Designing a nanobody against Mediator subunit 31

The target is subunit 31 of Mediator, the complex that helps regulate transcription by RNA polymerase II, from Paramecium. Its site is a mostly helical surface, with charged side chains beside a hydrophobic patch. All structures and binding effects here are model predictions, and experiments might show otherwise.

Target sequence: MQKIYDDYKRFQMDLEFVQLLANPQYIYQLATKQYFEDDQFVNYLQYLLYFKRPEFLKYIKYPVCIKMLDCLQNEEFRLQMKDRNFADKISKQIEVTFQILQSK

Starting nanobody: EVQLVESGGGLVQAGGSLGLSCSASGLTSSTLSSGWYRQAPGKQREFVARILLADITIYADTVKGRFTISRDNAKNTVYLQMNSLKPEDTAVYYCSSTTFSGEDYWGQGTLVTVSS

Numbering runs sequentially along each chain, not by an antibody scheme. The nanobody's CDR1 and CDR2 loops meet the patch around the target's Phe17, Tyr26 and Phe41, while CDR3 reaches from that patch to Lys9. Each variant is made from the best design so far and compared with it.

F100L is likely a wash. In CDR3, leucine lies against the target's Gln40, Phe41 and Tyr44 just as phenylalanine does, suggesting that an aromatic ring is not essential here. Phe100 stays.

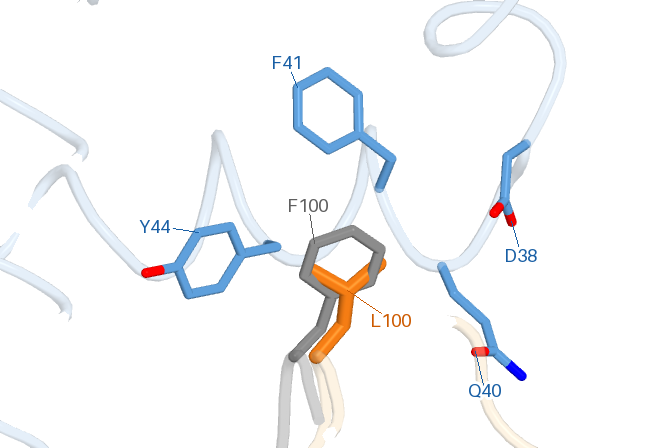
F100L beside Gln40, Phe41 and Tyr44, with the old side chain gray, the new one orange and target residues blue. Here and below, any dashes link polar atoms that lie close in one sampled model; the text goes by what most predictions agree on, which may be fewer bonds.

If the binder undergoes R50I, its complex is predicted to form less readily. Arg50 in CDR2 rests on the target's Met13 and forms a salt bridge with Glu16. Isoleucine cannot pair with that charge, which may be why the variant has no reliable placement. Arginine is retained.

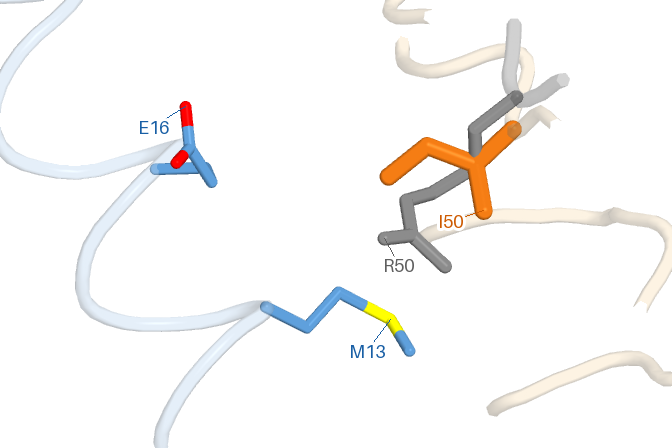
R50I beside the target's Met13 and Glu16.

L53I is expected to weaken binding. Leu53 in CDR2 nestles among the target's Phe17, Leu30, Tyr35 and Phe41, and its backbone hydrogen-bonds to Tyr26. With isoleucine the binding mode becomes uncertain. The two are equally large but branch differently, so shape probably matters, and leucine remains.

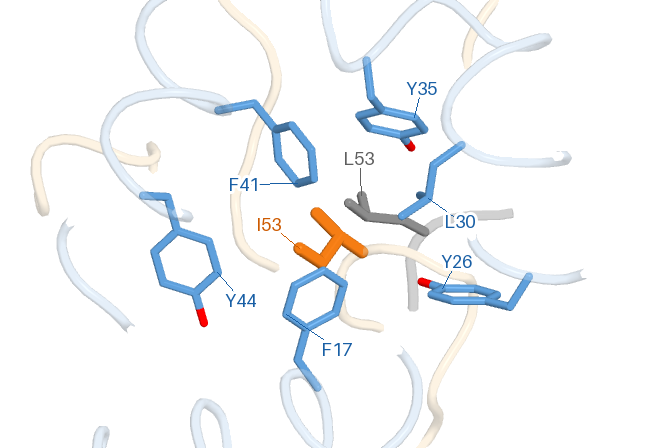
L53I among the target's Phe17, Tyr26, Leu30, Tyr35 and Phe41.

As a result of L32R and F100L together, predicted affinity is lost. No convincing complex emerges, and both are dropped. Since F100L alone is neutral, suspicion falls on L32R, which puts a charge where CDR1's leucine touches the target's aromatic Phe17 and Tyr44.

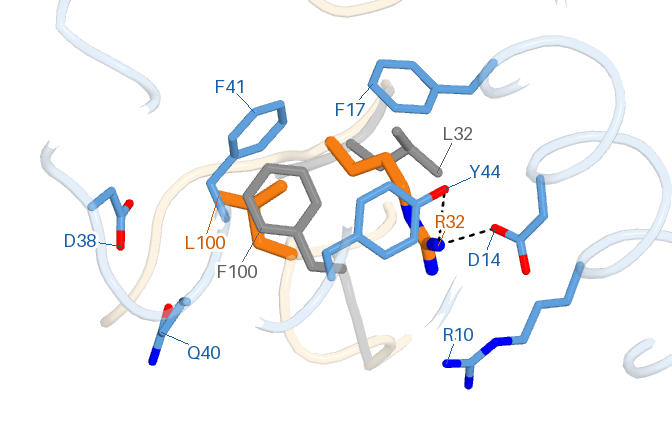
L32R and F100L near the target's Phe17, Gln40, Phe41 and Tyr44.

I58P is likely a setback. Ile58, at the end of CDR2, leans on the target's Glu16. Proline restricts the backbone and lacks an amide hydrogen, so it may distort this strand. The variant cannot be placed with confidence and is discarded.

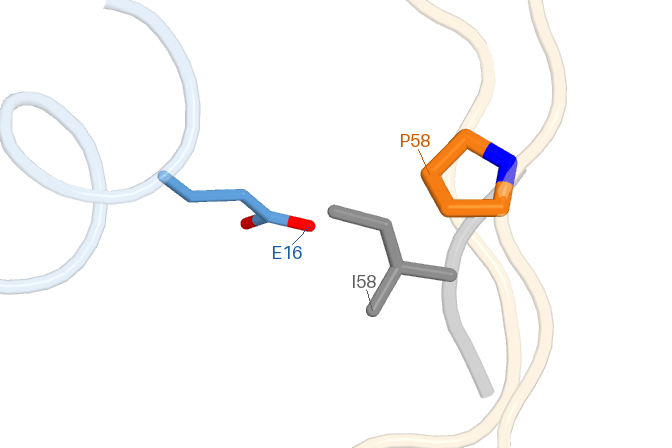
I58P beside the target's Glu16.

If the binder undergoes both L53I and S96H, its complex is expected to form less readily. Ser96 in CDR3 hydrogen-bonds to the target's Lys9, but the variant's contacts are uncertain. Because L53I is unfavorable alone, little can be inferred about histidine. Neither is kept.

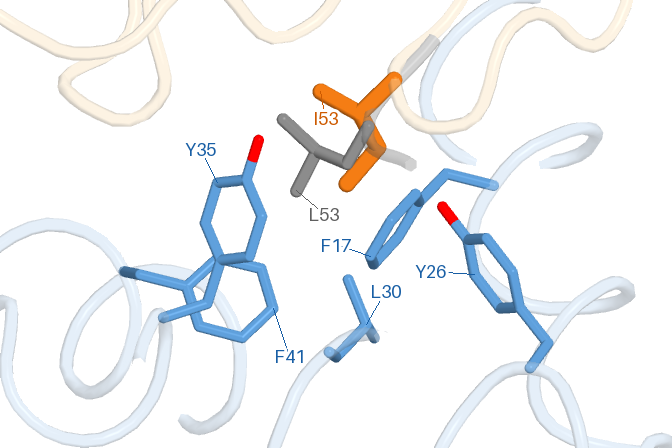
L53I, one substitution of the pair, near the target's Phe17, Leu30, Tyr35 and Phe41.

S30D with D104Q is expected to weaken binding. CDR1's Ser30 hydrogen-bonds to the target's Asp38, which an aspartate could repel. CDR3's Asp104 sits near the like-charged Asp6 of the target but forms a salt bridge with Lys9, which glutamine cannot do. Either change could explain the lack of a dependable complex, and both are set aside.

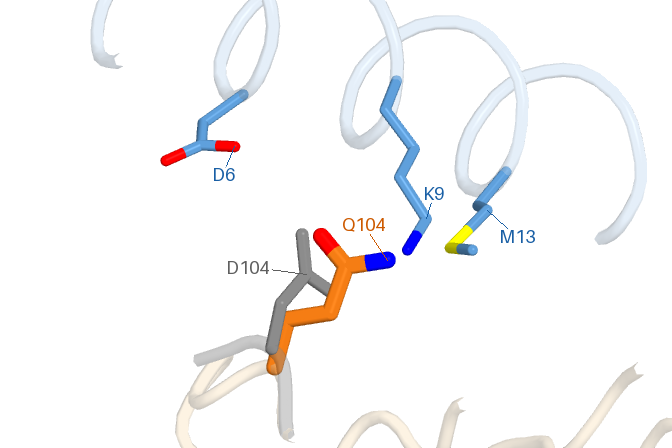
D104Q, overlaid on the earlier design's pose, near the target's Asp6, Lys9 and Met13.

As a result of I58F, much predicted affinity is gained. Phenylalanine keeps isoleucine's contact with the target's Glu16 and also reaches Leu20, while framework Tyr37 picks up the target's Tyr5. The ring plausibly covers hydrophobic surface beyond isoleucine's reach. This becomes the best design so far.

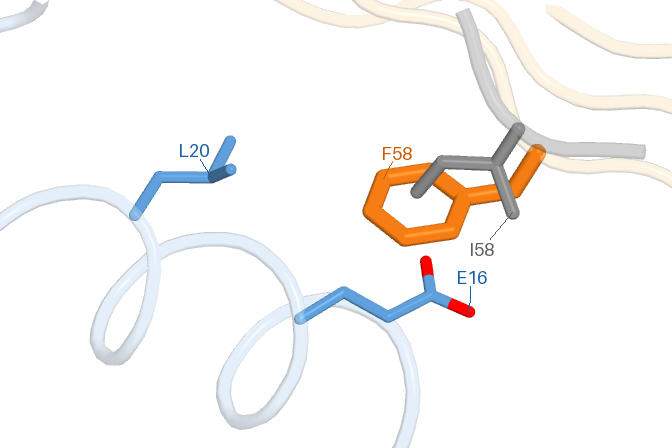
I58F beside the target's Glu16 and Leu20.

L53W with I56V is likely a major setback. Tryptophan may be too bulky for leucine's niche, while valine shortens a CDR2 side chain that touches the target's Leu20 and Tyr26. The variant has no trustworthy placement, the two effects cannot be separated, and neither change is adopted.

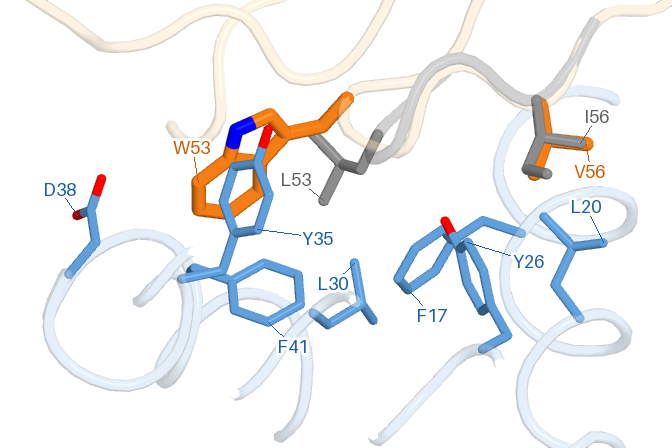
L53W and I56V, overlaid on the earlier design's pose, near the target's Phe17, Leu20, Tyr26 and Phe41.

If the binder undergoes F100Y, its complex is predicted to form less readily. Tyrosine still meets the target's Gln40, Phe41 and Tyr44, but the binder's Ser30 loses its hydrogen bond to Asp38, and Tyr37 leaves Tyr5. The added hydroxyl may nudge the binder out of position, so phenylalanine stays.

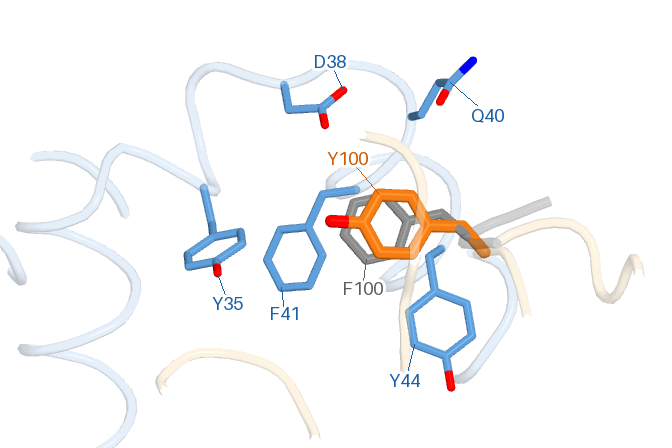
F100Y near the target's Asp38, Gln40, Phe41 and Tyr44.

I56L with T98S is expected to weaken binding. Leu56 still touches the target's Leu20 and Tyr26. In CDR3, Ser98 keeps threonine's contact with Met13 and adds a hydrogen bond to Lys9. Backbone hydrogen bonds to the target's Arg10 and Tyr35 also appear, but CDR2 loses packing against Met13, Phe17 and Tyr26. That loss may outweigh the new bonds, and the pair is dropped.

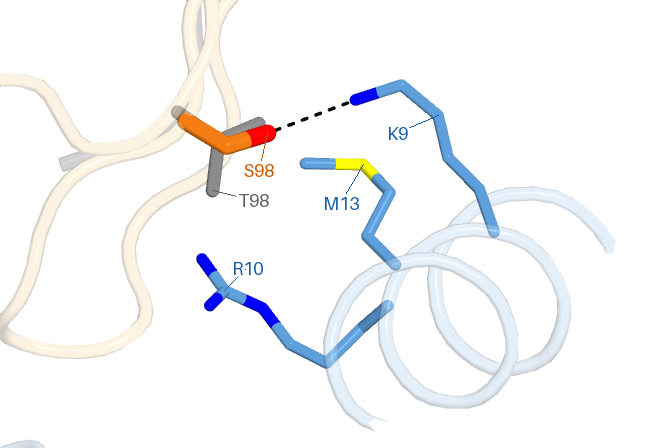
T98S near the target's Lys9, Arg10 and Met13.

As a result of S29G, predicted affinity is neither gained nor lost. This CDR1 position only grazes the target's Gln40 with either residue, so its side chain probably contributes little. Serine remains.

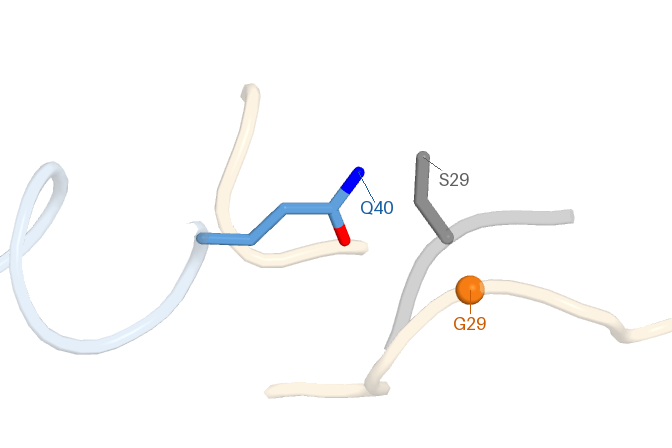
S29G beside the target's Gln40.

S96Q is likely a major setback. Glutamine could in principle replace serine's hydrogen bond to the target's Lys9, yet no reliable complex results. The longer side chain may not fit the space, and Ser96 is retained.

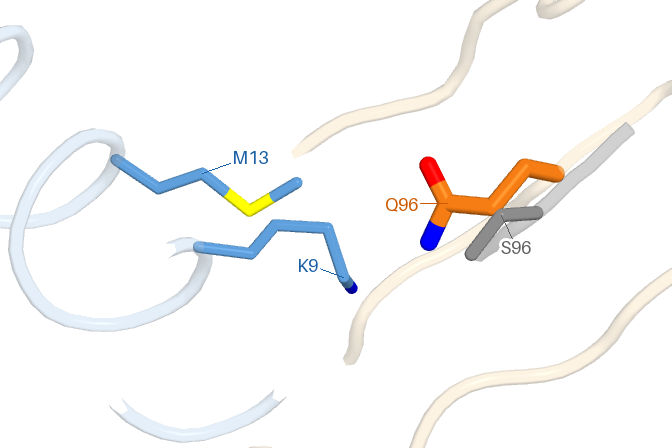
S96Q near the target's Lys9 and Met13.

If the binder undergoes L53F, its complex is expected to form far less readily. A ring might seem suited to the target's Phe17, Tyr35 and Phe41, but the binding mode becomes uncertain. As with isoleucine, hydrophobicity without leucine's shape appears insufficient. Leu53 stays.

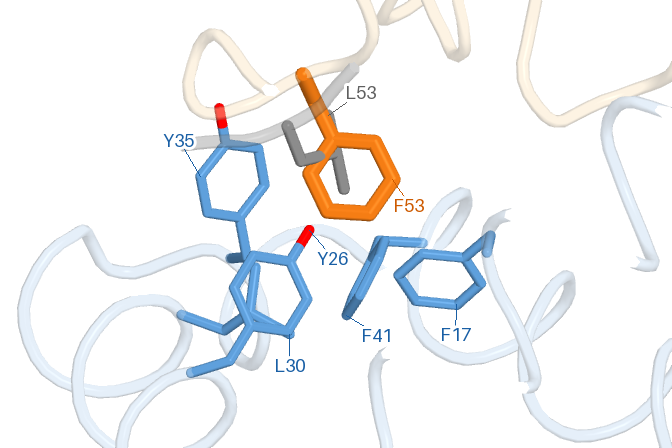
L53F among the target's Phe17, Tyr26, Leu30, Tyr35 and Phe41.

A54L is expected to improve binding greatly. Alanine at this CDR2 position touches only the target's Tyr26, whereas leucine also reaches Gln29 and Leu30. The binder's Ser33 gains contact with Met13 and Leu52 with Glu16, though Leu53 slips off Phe17. Leucine probably fills unused space along the target's helix, and this becomes the best design so far.

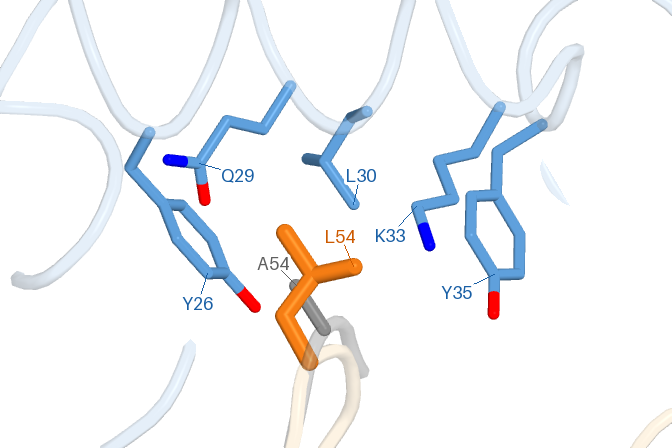
A54L beside the target's Tyr26, Gln29 and Leu30.

As a result of S33A and I56A together, predicted affinity is gained. Ala33 in CDR1 keeps serine's contact with the target's Met13, while Ala56 holds Leu20 but gives up Tyr26. The binder's Leu53 returns to Phe17, and Phe58 again meets Leu20. Trimming these side chains may let their neighbors settle closer, though neither substitution can be credited alone. Both are carried forward.

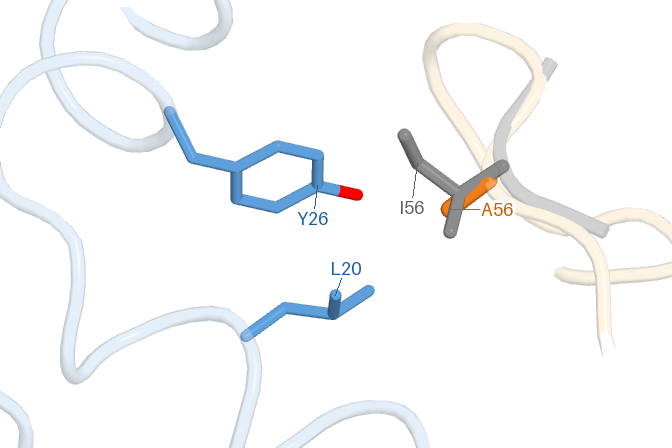
I56A near the target's Leu20 and Tyr26.

L32W with R50F is likely a major setback. Trp32 keeps leucine's contacts with the target's Met13, Phe17 and Tyr44. Phe50 lies against Gln12, Met13 and Glu16, but the salt bridge is gone. Despite new contacts elsewhere, the binder's Thr98 loses Lys9 and Met13, and Ala56 loses Leu20. The missing charge pair would fit the R50I result, though tryptophan's bulk may also contribute. Neither is kept.

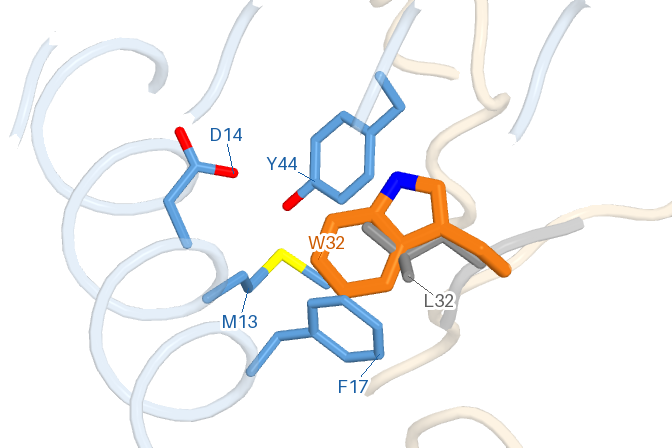
L32W near the target's Met13, Phe17 and Tyr44.

The best design overall carries S33A, A54L, I56A and I58F. Its interface is modelled with confidence, and it is predicted to bind far better than the starting nanobody.

Final nanobody: EVQLVESGGGLVQAGGSLGLSCSASGLTSSTLASGWYRQAPGKQREFVARILLLDATFYADTVKGRFTISRDNAKNTVYLQMNSLKPEDTAVYYCSSTTFSGEDYWGQGTLVTVSS

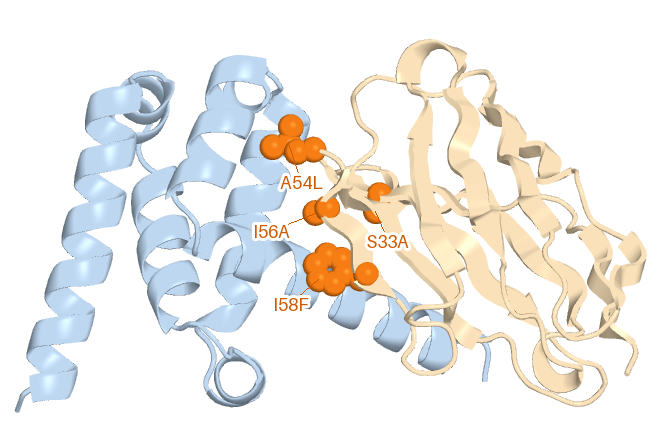
The final complex, with the target pale blue, the binder pale orange and side chains that differ from the start as orange spheres.

Against this target, the predictions favor closely fitted hydrophobic side chains in CDR2: leucine at 53 among the target's Phe17, Leu30, Tyr35 and Phe41, leucine at 54 against Tyr26, Gln29 and Leu30, and phenylalanine at 58 over Glu16 and Leu20. Alanines at 33 and 56 are favored as a pair. Nonpolar residues suit positions 32 and 100, with leucine at the first and phenylalanine or, in the starting design, leucine at the second. At the charged end of the site, the predictions favor keeping the binder's Arg50 paired with Glu16, and its Ser96, Thr98 and Asp104 around Lys9.

They argue against aromatic or beta-branched residues at 53, proline at 58, tyrosine at 100, a long side chain at 96, loss of the charge at 50 and, probably, a charge at 32. Added bulk is favored where it reaches uncovered hydrophobic surface, and disfavored where the fit already appears snug.